Biochemist: The target is a Tn5 transposase dimerisation domain-containing protein from Hyphomicrobiales, and the binder is a nanobody.

Target sequence: MRWKIEVFHKILKSGCKAEDSKLRTAERLANLMAVFCILSWRVLWLTMLNRIAPDASPKLALTDTEIALLDRLISGASHRRCRPGTLAFYLTKLARLGGYLARAGDPPPGNVVIWRGLSRLTDIELSAEIAAAGNVGN

Starting nanobody: QLQLVESGGGLVQAGGSLRLSCTASGSVSTMGWFRQGPGKEREFVAVINVEDGEKYYVDSVKGRFTISRDNAKNTLYLQMNSLKSEDTAVYYCAALGEEYRHQIYWGKGTRVTVSS

Modelled complex:
């Protein structure tokens, strides 16, 4: 997946156009485009670093909270032989969260399942933050 | 908001050296350098894990480029030696922020031109 700053800016400007007298719709589109771009940069970061340093610490590309969530959400072995505790190991967990089945003979996870996994992980993390903010006596 | 400010780009002859700097305005967990050459997609160059100091490089720059960080100044460096024409690019500082929003922050970029 290729992303250019010019395409990003054009998408944002198109979505924020108020000439259509649907200001709330334009604001919603701009917010969706901002989230889309944030996730796209994270997917680029994850996939490029995994290509160069798959055996490195997952902390190069994932936060401590994301790593902990992936350990809680995705357990069990997969058919992919990744050393535990590596970036590749957690990228595989992220892809599985996004629907990657990790069956024998499957190709490596593509950007679509990584995107879906990251989007879902981000939603789960936000929900956990909201729940924690409502609690007293942490 | 986390801000990244790069400097140090310029015009240099092949075989020469440059040192890029990037100062971060807040806490980061990982910092690195990416570059985008003319007509090419943005590519990874080097990354440093802020916590343990481990460094990783793309194969094309190994032995020529050195990434380092000055914790007191919250500044990332890229020492570029033995520069080649294919190193010509806009170099971007990038960081994974430590805030609740897990965003990649990018600098505006600094241009490096390597001439024959």
């Amino acid at each position: 997946m290729r992303w250019k700053i010019e395409v990003f800016h054009k998408i944002l400007k198109s979505g924020c156009k108020a000439e259509d007298s649907k200001l709330r719709t334009a604001e919603r589109l701009a917010n969706l485009m901002a989230v889309f771009c944030i996730l796209s940069w994270r997917v680029l970061w994850l996939t490029m670093l995994n290509r160069i340093a798959p055996d490195a610490s997952p902390k190069l590309a994932l936060t401590d909270t994301e790593i902990a969530l992936l350990d809680r959400l995705i357990s069990g072995a997969s058919h992919r032989r990744c050393r535990p505790g590596t970036l590749a190991f957690y990228l595989t967990k992220l892809a599985r969260l996004g629907g990657y089945l990790a069956r024998a003979g499957d190709p490596p996870p593509g950007n679509v399942v990584i995107w879906r996994g990251l989007s879902r992980l981000t939603d789960i993390e936000l929900s956990a933050e909201i729940a924690a903010a409502g609690n007293v006596g942490n | 908001q986390l801000q990244l400010v790069e400097s140090g780009g310029g015009l240099v002859q092949a075989g020469g050296s440059l040192r890029l700097s990037c100062t971060a305005s807040g806490s980061v967990s990982t910092m690195g350098w990416f570059r985008q050459g003319p007509g090419k997609e943005r590519e990874f160059v080097a990354v440093i894990n802020v916590e343990d100091g481990e460094k990783y490089y793309v194969d094309s720059v190994k032995g020529r480029f050195t990434i380092s960080r000055d914790n007191a100044k919250n500044t990332l460096y890229l020492q570029m030696n033995s520069l080649k024409s294919e190193d010509t690019a806009v170099y971007y500082c990038a960081a994974l922020g430590e805030e609740y929003r897990h965003q990649i922050y990018w600098g505006k970029g600094t241009r490096v031109t390597v001439s024959s």

Numbering runs sequentially along each chain, without an antibody scheme. What is the site like?

Structural biologist: It is mostly helical, with hydrophobic target residues such as W41, W45, L49 and L60 alongside charged ones such as R42, K59, D64 and E125. All the structures and binding outcomes here are computed, not measured.

Biochemist: Binder Y56 rests against target A53, A56 and L60. What is the expected outcome of Y56L relative to the start?

Structural biologist: Binding is likely improved, so this becomes the running best. Leucine keeps target A53 and L60 but gives up A56. Among other shifts, binder N49 gains a hydrogen bond to the target K59 backbone, while binder T30 loses one to the L60 backbone. The smaller side chain may let the nanobody settle differently.

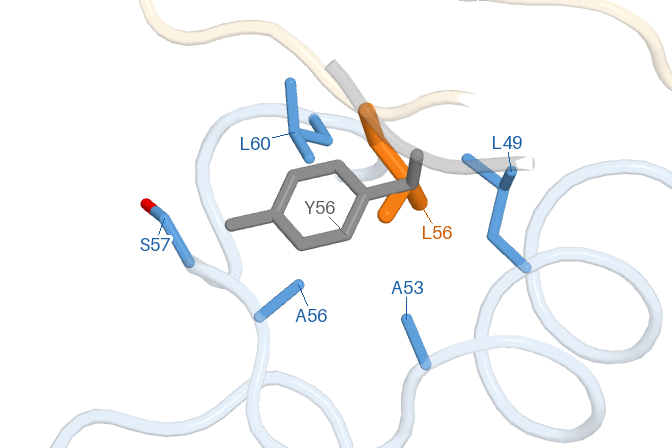
Y56L near target A53, A56 and L60, with the old side chain gray, the new one orange and target residues blue. Only one of the repeated predictions is pictured each time, with dashes for its possible hydrogen bonds; the text goes by what most predictions agree on, which may be fewer bonds.

Biochemist: How does L56W, replacing that leucine against target A53 and L60, affect binding?

Structural biologist: Negatively, most likely, so leucine stays. Tryptophan regains target A56, but the hydrogen bonds from binder N49 to target K59 and binder E54 to target S57 disappear. A bulky ring may displace its neighbors.

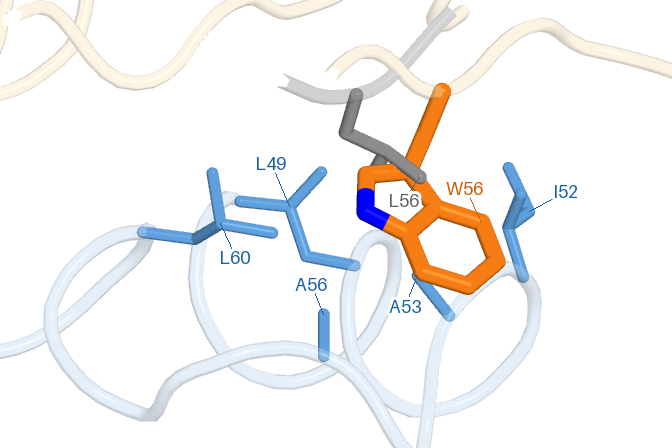
L56W beside target A53, A56 and L60.

Biochemist: Binder L96 lies against target R42, L62 and T63. How does L96E alter the interaction?

Structural biologist: The predicted interaction is greatly diminished, and no reliable binding arrangement emerges. Despite the nearby arginine, the cost of burying a carboxylate probably outweighs any attraction.

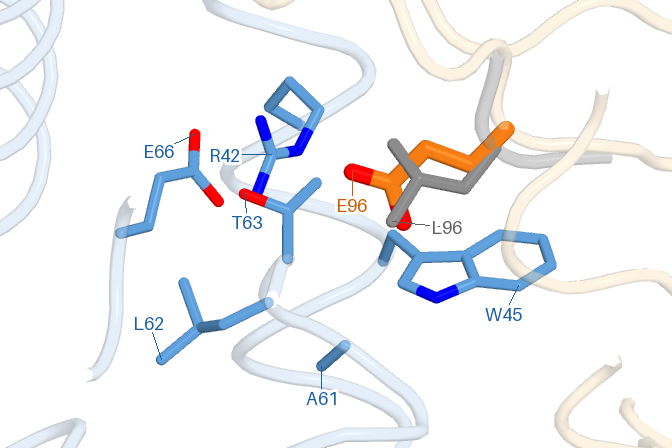
L96E laid onto the earlier design's pose, near target R42, L62 and T63.

Biochemist: Binder D52 only grazes target K59. How does D52Q bind compared with the running best?

Structural biologist: It is predicted to bind about as well, and is not kept. Glutamine packs against K59, but binder R42 loses target W3 and binder E54 loses a hydrogen bond to target S57. These changes may cancel.

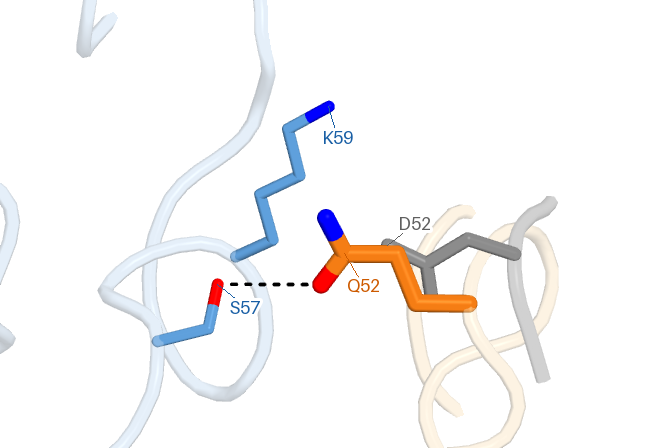
D52Q with target S57 and K59.

Biochemist: Binder I48 has only marginal contact with target L60. Would I48A bind more weakly or more strongly?

Structural biologist: Probably neither; the predictions are roughly equal, and I48 stays. Alanine is similarly peripheral, which suggests this side chain contributes little to the interface.

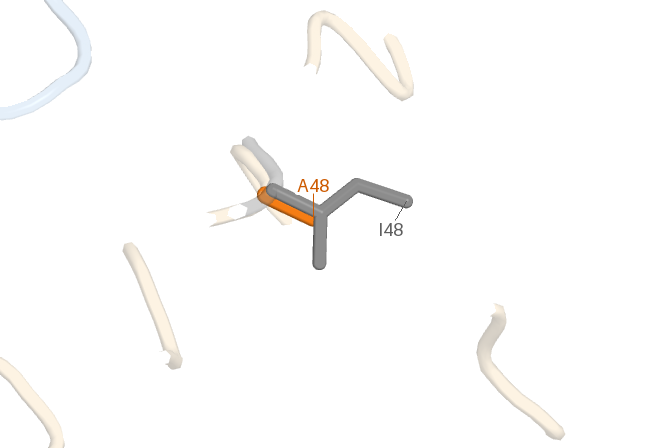
I48A, with no target residue close enough to be drawn.

Biochemist: Binder S29 brushes target T63, E51 sits near the like-charged target D64, and A94 meets target W45. What is expected of S29M, E51V and A94L together?

Structural biologist: Binding is likely severely impaired, with no dependable model of the complex. Leucine might crowd W45, but no single mutation can be blamed.

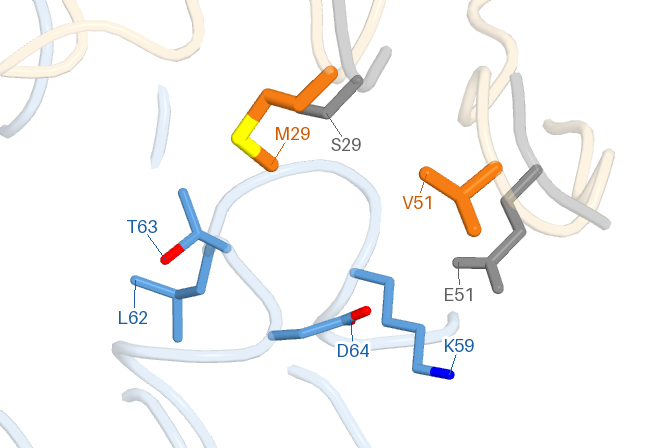
S29M and E51V near target K59, T63 and D64.

Biochemist: Binder E54 hydrogen-bonds to target S57, L96 contacts target R42, L62 and T63, and R101 skims target R42 and L126. What is the impact of E54S, L96M and R101L?

Structural biologist: Positive, the prediction says, and all three enter the running best. Serine gives up the hydrogen bonds, methionine lies against target R42, A61 and L62, and leucine reaches target I38. Binder H102 also gains packing against target R42. Better hydrophobic contact may explain the gain, though the credit belongs to the set.

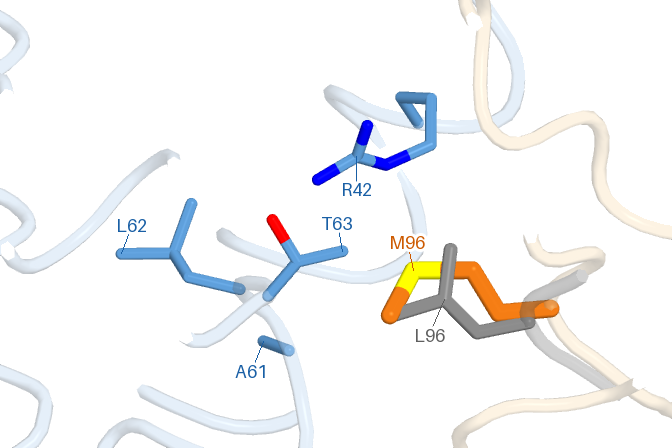
L96M among target R42, A61, L62 and T63.

Biochemist: Binder L56 touches target A53 and L60, L101 touches target I38, and I104 touches target W41, R42 and W45. How do L56D, L101F and I104F alter the interaction?

Structural biologist: It is predicted to be much diminished, and the nanobody cannot be placed with confidence. A charge on a hydrophobic patch or crowding by the rings could be responsible.

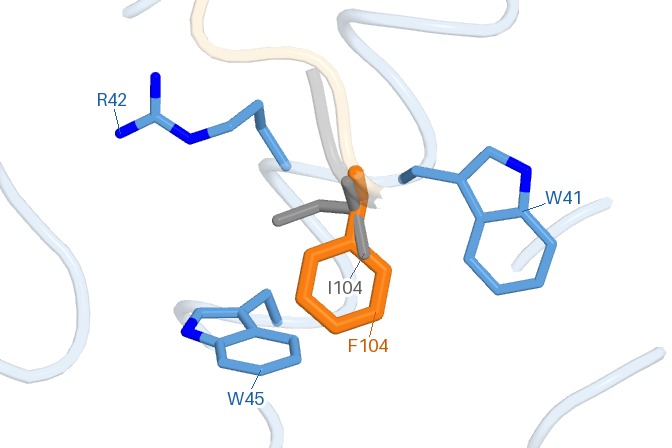
I104F laid onto the earlier design's pose, beside target W41, R42 and W45.

Biochemist: Binder T30 hydrogen-bonds to the target K59 backbone and touches L60. With E51 still near target D64 and L56 on target A53 and L60, how does the T30D, E51Y, L56F variant compare?

Structural biologist: It is expected to bind far more weakly than the running best. There is no trustworthy structure to read, although aspartate beside L60 and a ring at binder position 56 are both plausible burdens.

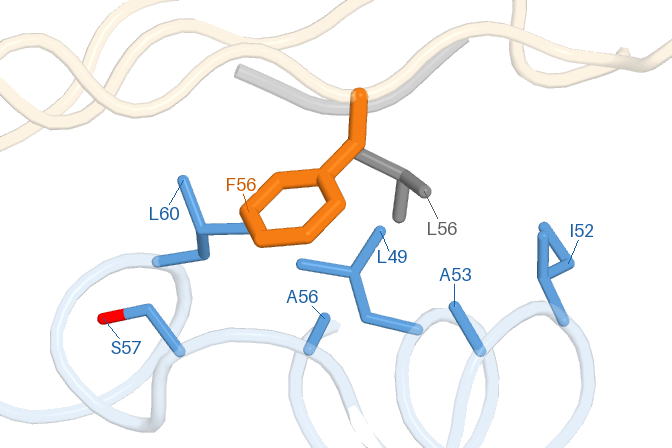
L56F laid onto the earlier design's pose, near target I52, A53 and L60.

Biochemist: Binder V47 contacts target W45 and L60, N49 bonds to the target K59 backbone, and S54 grazes target S57 and L60. Would V47F, N49T and S54M make binding weaker or stronger?

Structural biologist: Much weaker, by prediction, with no convincing docked arrangement. Phenylalanine may not fit valine's space, and threonine may miss the hydrogen bond, but the effects cannot be separated.

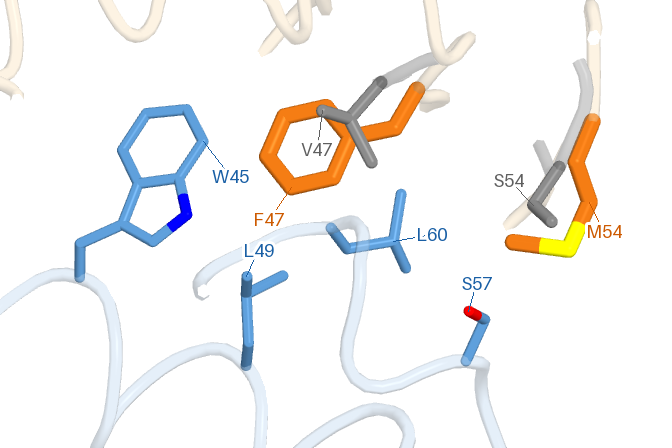
V47F and S54M with target W45, L49, S57 and L60.

Biochemist: Binder Y100 leans on target L126, and I104 on target W41, R42 and W45. Binder H102 contacts target R42, T63 and E66 and hydrogen-bonds to E125. What is expected of Y100G, H102G and I104V?

Structural biologist: Binding is likely impaired. The contacts of both rings largely vanish, and valine and binder M96 no longer pack against target R42. Backbone hydrogen bonds from binder positions 101 and 102 to that arginine apparently do not compensate. The glycines may also loosen the loop.

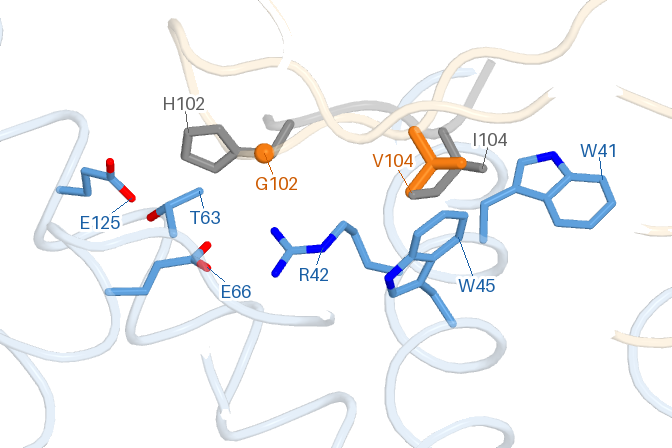
I104V and H102G near target W41, R42, W45 and E125.

Biochemist: Back in the running best, V47 sits on target W45 and L60, E51 near target D64, and I104 on target W41, R42 and W45. How would you describe the impact of V47Y, E51D and I104S?

Structural biologist: Strongly negative, most likely, and the modelled placement is uncertain. Tyrosine could crowd W45 while serine removes hydrophobic cover from it, though neither mutation is tried alone.

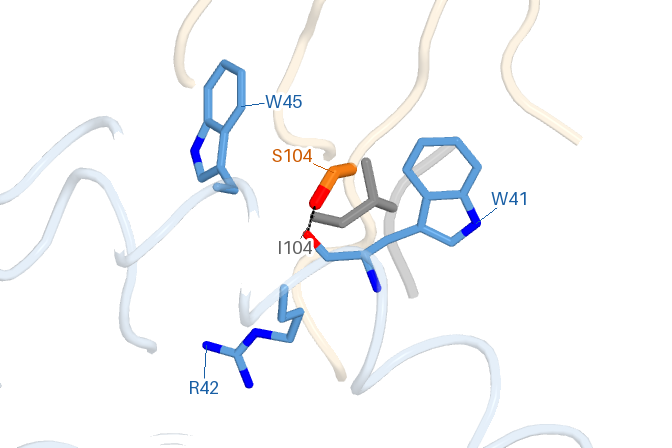
I104S beside target W41, R42 and W45.

Biochemist: Binder Y100 meets target L126, L101 meets target I38, and H102 meets target R42, T63, E66 and E125. What do Y100N, L101R and H102E do to the interaction?

Structural biologist: The computed interaction is sharply diminished. Arginine forms salt bridges with target E125 and E129, but asparagine finds no steady partner, and binder M96 loses target R42. Glutamate hydrogen-bonds to target T122 yet lies close to E66 and E125. Repulsion and lost packing probably outweigh the new bonds.

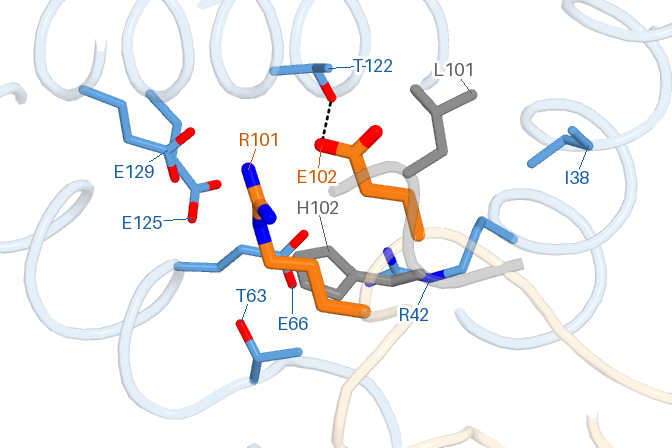
H102E and L101R among target E66, T122, E125 and E129.

Biochemist: Binder M96 nestles against target R42, A61 and L62. How does M96P bind compared with the running best?

Structural biologist: Far more weakly, according to the prediction, which yields no reliable complex. Proline lacks methionine's reach and may distort the backbone.

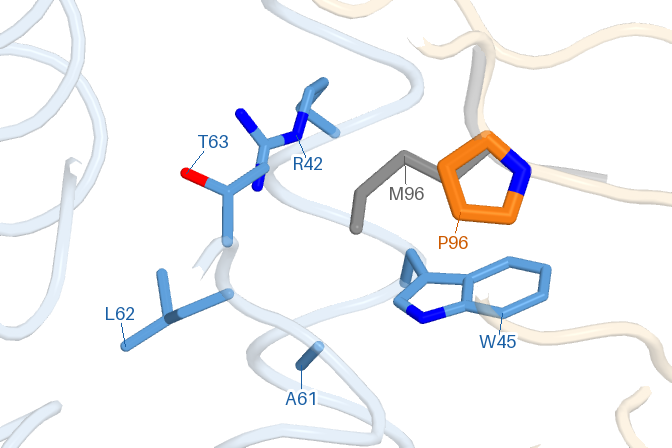
M96P near target R42, A61 and L62.

Biochemist: Binder S54 makes only glancing contact with target S57 and L60. Would S54N be weaker or stronger?

Structural biologist: Probably neither; predicted binding is roughly equal, so serine stays. Asparagine touches the same residues just as lightly, and seems to add nothing.

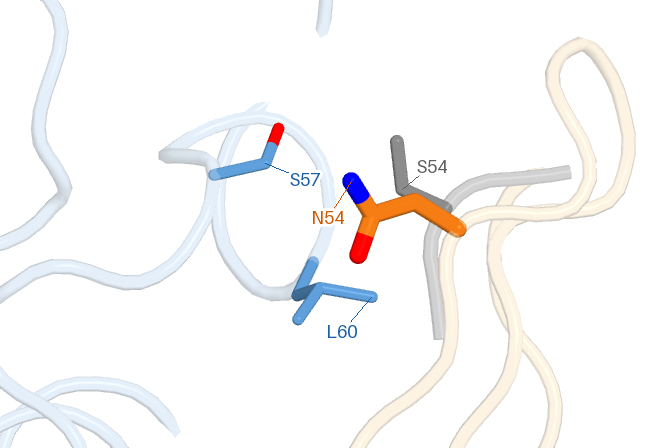
S54N beside target S57 and L60.

Biochemist: What is the expected outcome of M96T, again replacing the methionine against target R42, A61 and L62?

Structural biologist: Binding is likely greatly impaired. Threonine touches target W45 instead of those residues, although binder Y100 gains a hydrogen bond to the target T122 backbone. A short, polar side chain probably cannot fill the space that leucine or methionine occupies.

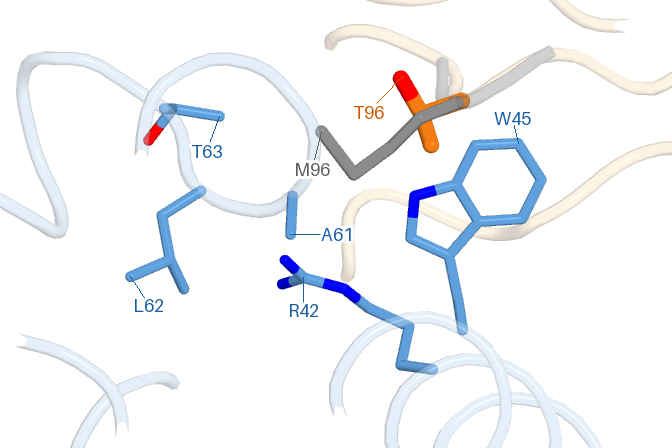
M96T with target R42, W45, A61 and L62.

Biochemist: Binder E51 neighbors target D64, L56 covers target A53 and L60, and M96 contacts target R42, A61 and L62. What impact do E51D, L56Y and M96L have?

Structural biologist: Negative, most likely. In the model, aspartate remains near D64, and tyrosine hydrogen-bonds to the target I52 backbone and keeps A53 but loses L60. Leucine retains only target R42, against which binder H102 stops packing. Thinner packing around target L60 to L62 may explain the decline.

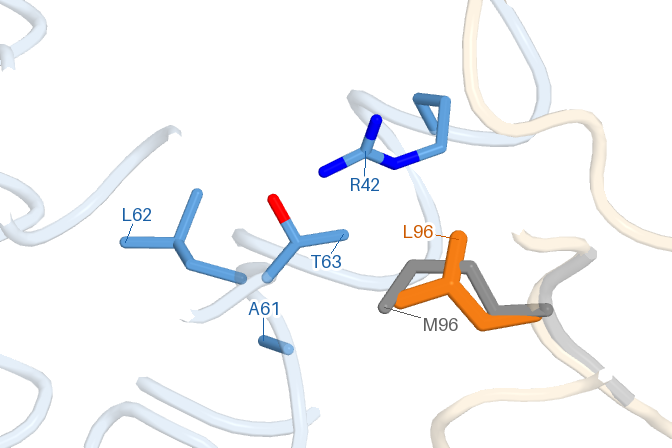
M96L near target R42, A61, L62 and T63.

Biochemist: Which design is best overall?

Structural biologist: The one carrying Y56L, E54S, L96M and R101L. It is predicted to bind far better than the start, with moderate confidence in the modelled interface.

Final sequence: QLQLVESGGGLVQAGGSLRLSCTASGSVSTMGWFRQGPGKEREFVAVINVEDGSKLYVDSVKGRFTISRDNAKNTLYLQMNSLKSEDTAVYYCAAMGEEYLHQIYWGKGTRVTVSS

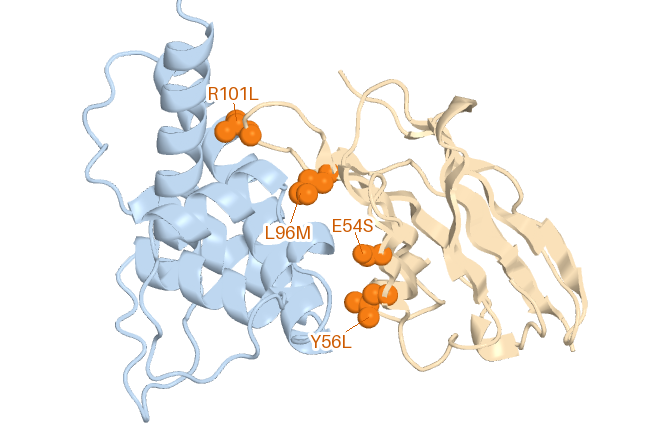
The whole final complex, with the target pale blue, the binder pale orange and side chains that differ from the start as orange spheres.

Biochemist: So what does this target want from a binder?

Structural biologist: The predictions favor a closely fitted hydrophobic center. Binder F34, V47, A94 and I104 surround target W45, binder W106 meets target W41, and binder F44 covers target L49 and I52. Single mutations give the clearest advice: binder position 56 favors leucine over tyrosine or tryptophan against target A53 and L60, and position 96 favors a long nonpolar side chain, methionine or leucine, against target R42 and L62. Binder L101 against target I38 is supported only as part of a group.

Around that center, the best model has binder T30 and N49 bonding to the target K59 backbone, binder D52 pairing with that lysine's charge, and binder H102 bonding to target E125. Binder positions 48, 52 and 54 tolerate the single mutations tried.

The predictions argue against glutamate, proline or threonine at binder position 96. Less certainly, because the mutations come in combinations, they also disfavor extra bulk at binder positions 47 and 94, replacing I104, stripping the rings from 100 and 102, and placing an acid beside target L60 or near target E66 and E125.